Changing a nanobody against a bacterial DUF2971 protein

The target was a bacterial protein containing a DUF2971 domain. Its site combined a hydrophobic patch with a loop rich in acidic residues and a neighbouring stretch of mixed charge.

Target sequence: MKLYKYKSLANLWHVLDLVLNQRLYCAHWSTLNDPLEGRYEIFLGNKPSKLESIMVSRIEQARNGFRIASLSAAATNFLLWSHYADGHKGVAIEVDIPEDHPELTKVTYSPFSSIFSEKAQTQEDMRHLFNGKGEEWAYEEEYRIITDRQYFDLPSKPSRLLLGPMVPDEQAALLRKALFGHIEIVTMELDRMQGILVVVGPTPSLQPSMQALGVVGG

Starting nanobody: QVQLVESGGGVVQPGRSLRLSCAASGSIDDFFLMGWYRQAPGKQRELVASIITPIGLINYADSVKGRFTISRDNSKNTMYLQMNSLKPEDTAVYYCYARPWGSGSSRPTSENQYWGQGTQVTVSS

In silico complex, binder last:
Amino acid sequence: MKLYKYKSLANLWHVLDLVLNQRLYCAHWSTLNDPLEGRYEIFLGNKPSKLESIMVSRIEQARNGFRIASLSAAATNFLLWSHYADGHKGVAIEVDIPEDHPELTKVTYSPFSSIFSEKAQTQEDMRHLFNGKGEEWAYEEEYRIITDRQYFDLPSKPSRLLLGPMVPDEQAALLRKALFGHIEIVTMELDRMQGILVVVGPTPSLQPSMQALGVVGG
Amino acid sequence: QVQLVESGGGVVQPGRSLRLSCAASGSIDDFFLMGWYRQAPGKQRELVASIITPIGLINYADSVKGRFTISRDNSKNTMYLQMNSLKPEDTAVYYCYARPWGSGSSRPTSENQYWGQGTQVTVSS
């Protein structure tokens, strides 16, 4: 399935690493933007059993061992570009991951109260720590890589890099030179009538003679 | 050095059930990911079911959802695949798979993943 990783160009090295090394950086769950994600409350009685104590220790070990990369199924949502692509001055990288990949999961959206329920007291309930989010975030259409590793190797090379509509022309030109032959680069434009982003063609300022090794104008 | 041994394969009629077992020579709590793959003649190996073992996060292939159930018994170091409502299309060699915690790479290699030898499942039409 097609999924999108939003990135700022303020750290160009991370964009190049994703594309050229074909991998996703996976961060500790505590870096997620919903303050309730990866949080849980365990309601133990005044005298917790040895089994309950072992269960709490396993939950804490799992939290400390997991890393997450966040992706979206949405390429055109204005808020995603605003929040995660440096106010439309960044990029989105299109990747293709099998929908049934063992480490890929779709985020489940629910009312806030179900995240704080007593459900987190069992191993079967631990799923909500890492794939659950409040309904207010449903517009993200989020998928997650859940792994024990700092990097997730992509099953196939990234297919497109989507340039935000506010990317400066000289940055776009440099990026097209640096990634020539590695990924298709397309430009996004704001559709003011619909309040969404749409894909336009490649920028013509990098003319056909540029298909060879980044020579501009000839 | 972990060994995975599958059992429970066989020949069954359509609509019947089988239960596959995968016994591990070590603790299954040392695995991050366990699962079942299958390979039909002339086809590529495909995922059937997987579990991220510490948290019980389960994925199924669309073709088996609602019919197959993955589970494990930590006291026996054994993973199971309950296969209900079997179809001729389920005919394949079924492989047990495991990946240890902290194997150092996200790409599978012979040094950071384990496969069983496979068990044949045949659903006669």

All structures and binding outcomes here were computed, and none came from an assay. Numbering runs sequentially along each chain rather than by an antibody scheme. Each mutant was built on the running best, initially the starting nanobody, and every change was in the binder.

The first mutant was I55G, in CDR2, where the isoleucine rested against target F66, M126 and F130. In simulations of the complex, it was predicted to bind less favorably than the running best. No reliable pose emerged, but glycine has no side chain to cover that hydrophobic patch, which probably explains the loss.

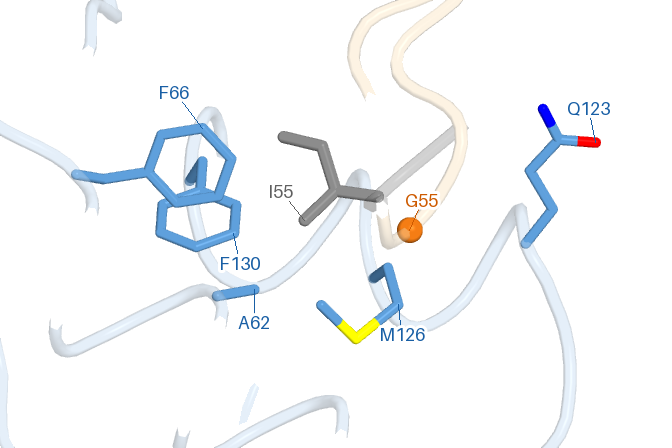
I55G near target F66, M126 and F130, with the old side chain gray, the new one orange and target residues blue. Dashes in these pictures mark polar contacts in a single prediction; the text goes by what most predictions agree on, which may be fewer bonds.

G104P changed a CDR3 glycine that had no lasting contact with the target. Next to the running best, this mutant was predicted to bind better, and it was carried forward. The proline grazed target R67, while binder R99 stopped packing against target R149. So light a contact explains little; proline may have helped by stiffening the loop.

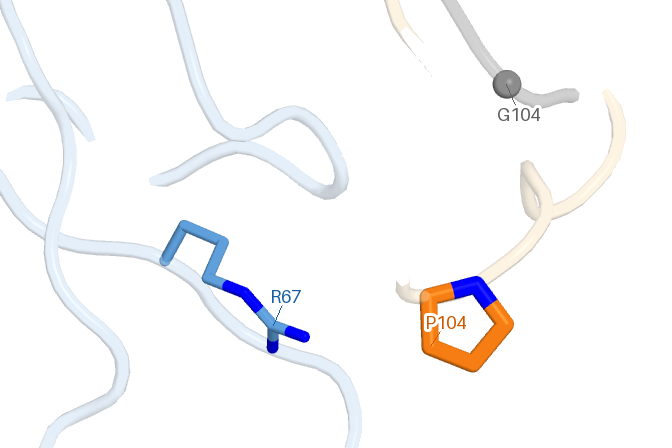
G104P beside target R67, with the two models superimposed.

N59Y+P100M changed CDR2 and CDR3 together. N59 hydrogen-bonded to the backbone of target H101, P102 and L104, while P100 only brushed target D148. For predicted binding, the pair made the nanobody far inferior to the running best. Its placement was uncertain. Losing the asparagine's hydrogen bonds was a plausible cause, though removing the proline could also have disturbed CDR3.

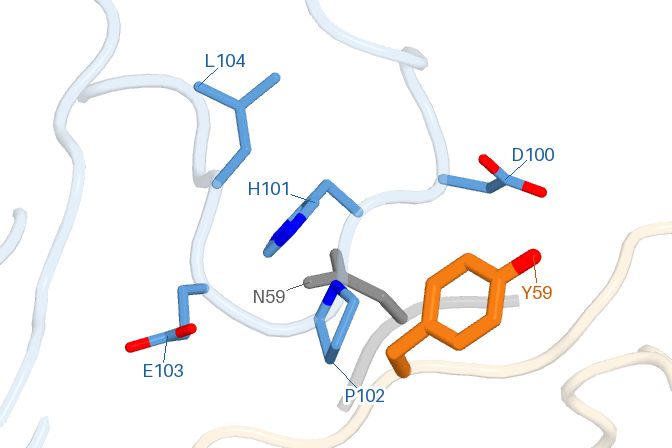
N59Y beside the target stretch from D100 to L104.

R99I+N112L lay entirely in CDR3. R99 formed salt bridges with target E103 and D148, despite sitting near target R149, and N112 had no consistent partner. Predicted affinity declined sharply, and the model could not settle on a pose. Isoleucine cannot pair with acidic groups, which made R99I the likelier culprit, although it was not tested alone.

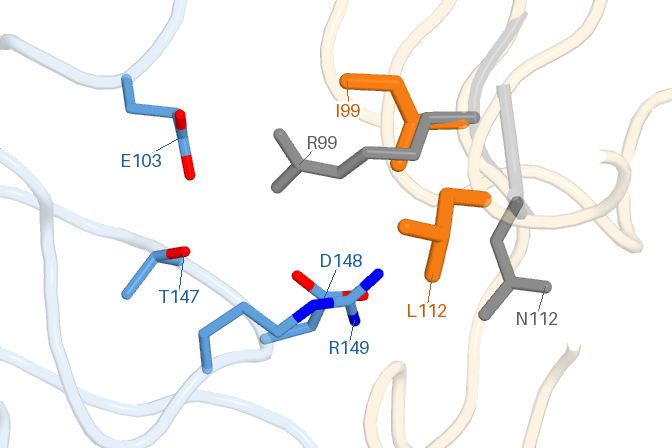
R99I+N112L superimposed on the earlier pose, with target E103, T147, D148 and R149.

F32I+I55E replaced two hydrophobic residues. F32, in CDR1, lay against target F66, E103, T147 and D148, and I55 covered the patch around target F66. In simulations, this mutant was predicted to bind far less favorably than the running best. There was no dependable pose to inspect. Shrinking the aromatic residue and putting a charge against a greasy surface could each have hurt.

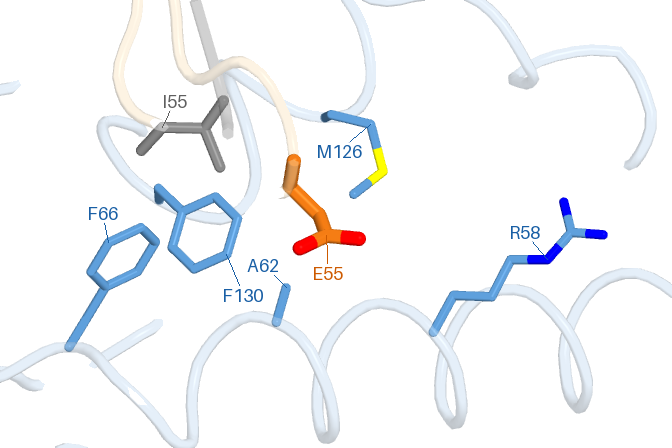
I55E with target F66, M126 and F130 among its neighbours.

N59R returned to the asparagine that bonded to the target's loop backbone. Compared with the running best, it was predicted to bind worse. Arginine kept the hydrogen bond to target L104 and leaned on P102, but the bonds to H101 and P102 disappeared, as did packing between binder L47 and target D100. A compact amide apparently fitted this backbone better than a long side chain, even with acidic residues nearby.

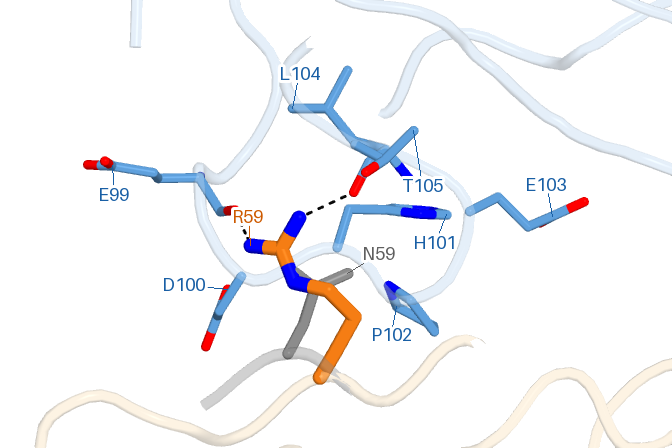
N59R alongside the target segment from E99 to T105.

In L57N+G102L, the CDR2 leucine had packed against target T105 and R127, and the CDR3 glycine had made a backbone hydrogen bond to target D148. The pair was predicted to make a superior binder and became the running best. N57 hydrogen-bonded to target N131, while L102 preserved the backbone bond. An amide may have suited those polar surroundings better than leucine, but neither change could be credited separately.

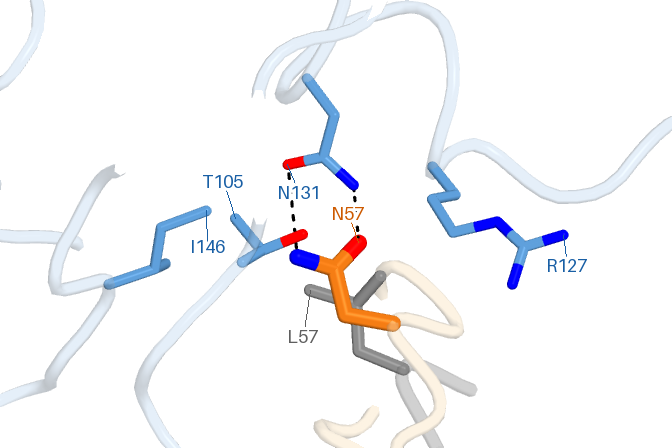
L57N among target T105, R127, N131 and I146.

P54L changed a CDR2 proline that only skimmed target R58, F66 and M126. Predicted affinity improved over the running best, so the change was kept. Leucine packed against target A62, and its backbone hydrogen-bonded to target Q123. The gain plausibly came from a longer hydrophobic side chain reaching the helix, along with a backbone freed from the proline ring.

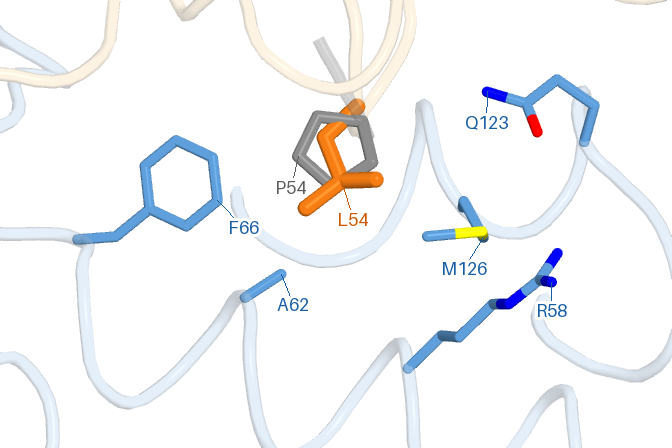
P54L with target R58, A62, F66, Q123 and M126.

I58T altered a CDR2 residue with no regular target contact. Its modelled binding was about as favorable as that of the running best, which stayed in place. Threonine made only a glancing contact with target R127, suggesting that this side chain contributed little to the interface.

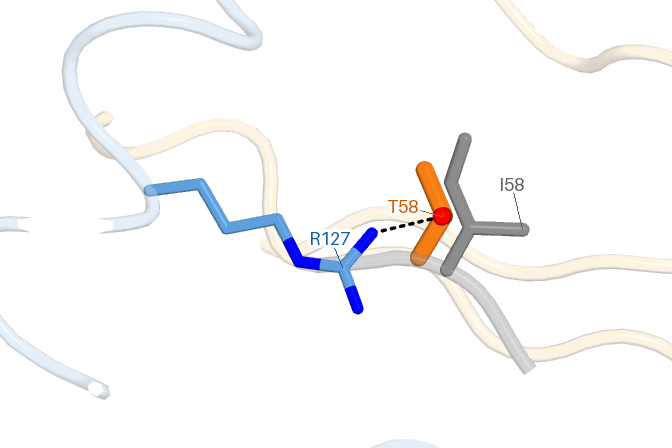
I58T near target R127.

S106Q lengthened a CDR3 side chain that lightly touched target R149. The mutant was predicted to bind about as well as the running best and was not kept. Glutamine touched R149 just as lightly, apparently finding no new partner. Binder R107 also came near the similarly charged target R23, with no evident cost.

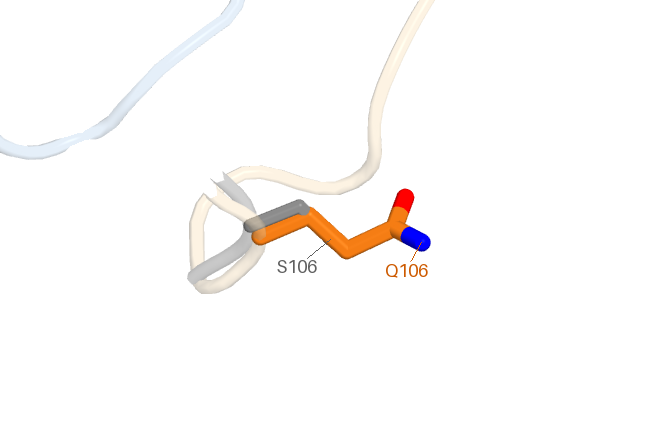
S106Q, with no target residue close enough to draw.

S105G+S106Q combined that change with removal of the neighbouring serine side chain, which had no stable contact. Predicted binding was on par with the running best, and the pair was set aside. Both positions remained peripheral, and new packing between binder L102 and target R149 brought no clear benefit.

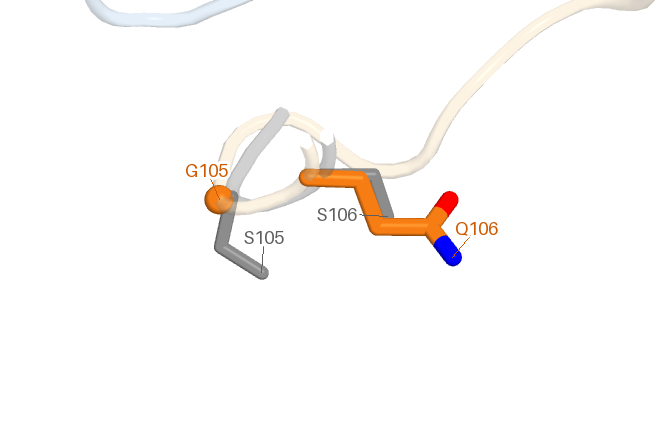
S105G+S106Q, with no target residue near enough to be shown.

P108V replaced a CDR3 proline that sat against target R149. Predicted affinity showed no real departure from the running best, so proline stayed. Valine made the same contact, suggesting that either small nonpolar residue could serve. Binder G56 gained a backbone hydrogen bond to target R127 without shifting the outcome.

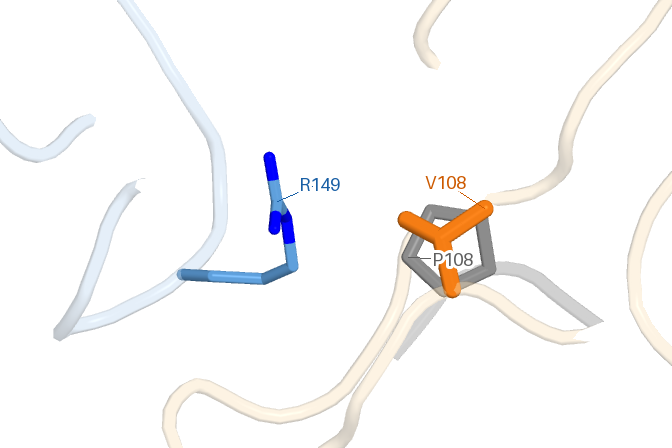
P108V beside target R149.

I52P+R99I changed the CDR2 isoleucine resting on target F66 and the arginine paired with target E103 and D148. In simulations, the mutant was predicted to bind far less favorably than the running best and had no trustworthy pose. Both mutants containing R99I had now fared badly, consistent with a need for those salt bridges, but proline might independently have distorted CDR2.

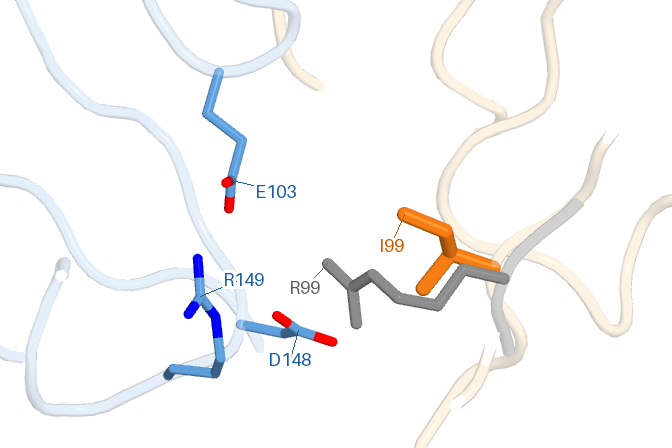
R99I superimposed on the earlier pose, near target E103, D148 and R149.

L54F enlarged the leucine that contacted target A62 and Q123. Next to the running best, it was predicted to bind about equally well, and leucine was retained. Phenylalanine spread across target I59, A62, F66 and M126, and binder W101 gained contact with target A62, but the backbone bond to Q123 was gone. Extra packing may simply have offset that lost bond.

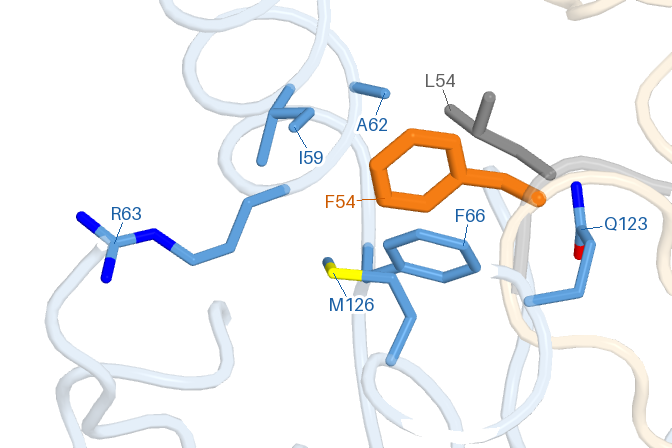
L54F with target I59, A62, F66 and M126 among the surrounding residues.

S50D put a charge on a CDR2 serine that nestled against target P102. It made the binder far inferior to the running best in predicted binding. Aspartate still touched P102, but binder L47 lost that contact, N59 lost its bond to target L104, and binder P104 came away from target R67. Binder R72 also approached the positive target R58. A carboxylate was probably hard to accommodate against a proline flanked by acidic residues.

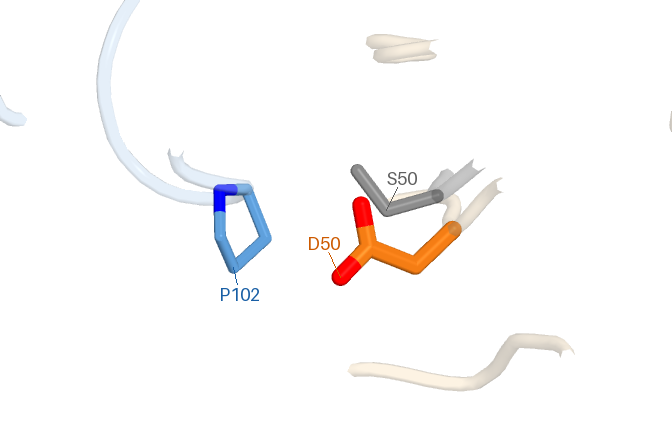
S50D next to target P102.

S105G+P108V joined two earlier CDR3 changes, at a serine without a steady partner and the proline against target R149. Predicted affinity was essentially unchanged, as was the running best. Glycine found no lasting contact and valine again met R149, supporting the idea that this part of the loop was tolerant.

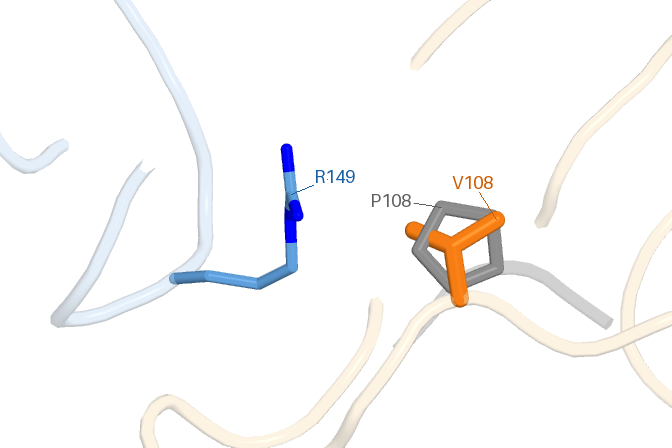
P108V with target R149.

W101E replaced the CDR3 tryptophan lying across target G65, F66 and D148. The mutant's computed binding was far less favorable than that of the running best. Of those contacts, glutamate kept only D148. Binder G56 gained a backbone bond to target R127, while binder R72 moved near target R58. The likely problem was exchanging a broad aromatic surface for a negative charge beside an aspartate.

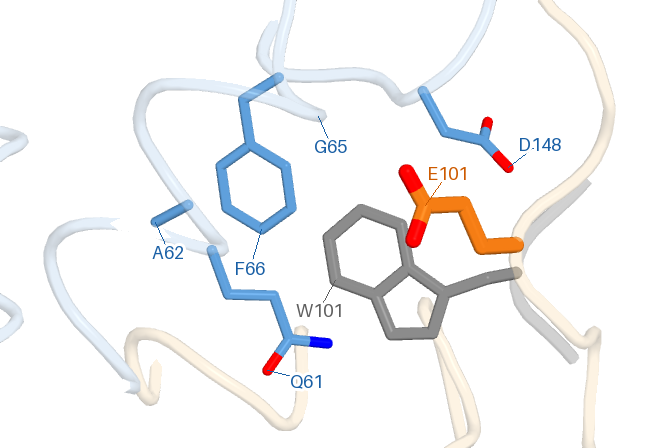
W101E with target G65, F66 and D148 among its neighbours.

The best design overall carried P54L+L57N+G102L+G104P. It was predicted to bind far better than the starting nanobody, and its interface was modelled with confidence.

Final nanobody: QVQLVESGGGVVQPGRSLRLSCAASGSIDDFFLMGWYRQAPGKQRELVASIITLIGNINYADSVKGRFTISRDNSKNTMYLQMNSLKPEDTAVYYCYARPWLSPSSRPTSENQYWGQGTQVTVSS

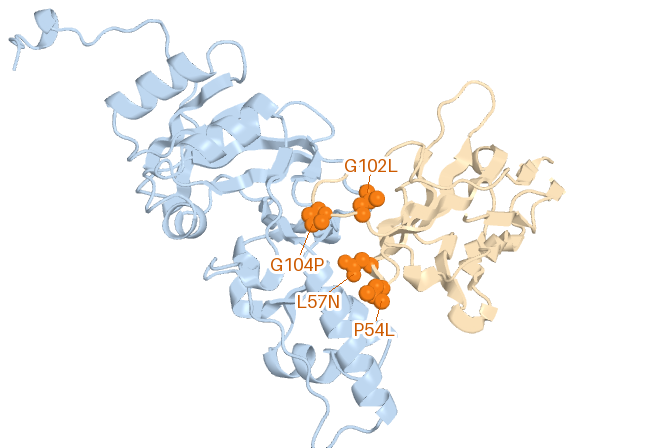
The final complex, with the target pale blue, the binder pale orange and side chains that differ from the start as orange spheres.

For this target, the predictions favored hydrophobic cover around its F66, supplied by binder F32, I52, I55 and W101, with leucine or phenylalanine at binder position 54 reaching the adjacent helix. The evidence was most direct for positions 54, 55 and 101, since 32 and 52 were changed only in pairs. Against the target's loop around P102, they favored a small neutral residue at binder position 50 and asparagine at 59 to bond with the backbone.

They also supported keeping binder R99 opposite target E103 and D148, and proline at binder position 104 near target R67. Binder N57, which bonded to target T105 and N131 in the final model, was favored together with L102. Binder positions 58, 105, 106 and 108 tolerated the changes tried but offered no gain. The things to avoid, by these predictions, were acidic side chains at binder positions 50 and 101, stripping the hydrophobic side chain from 55, bulky replacements at 59 and, less certainly, losing the positive charge at 99.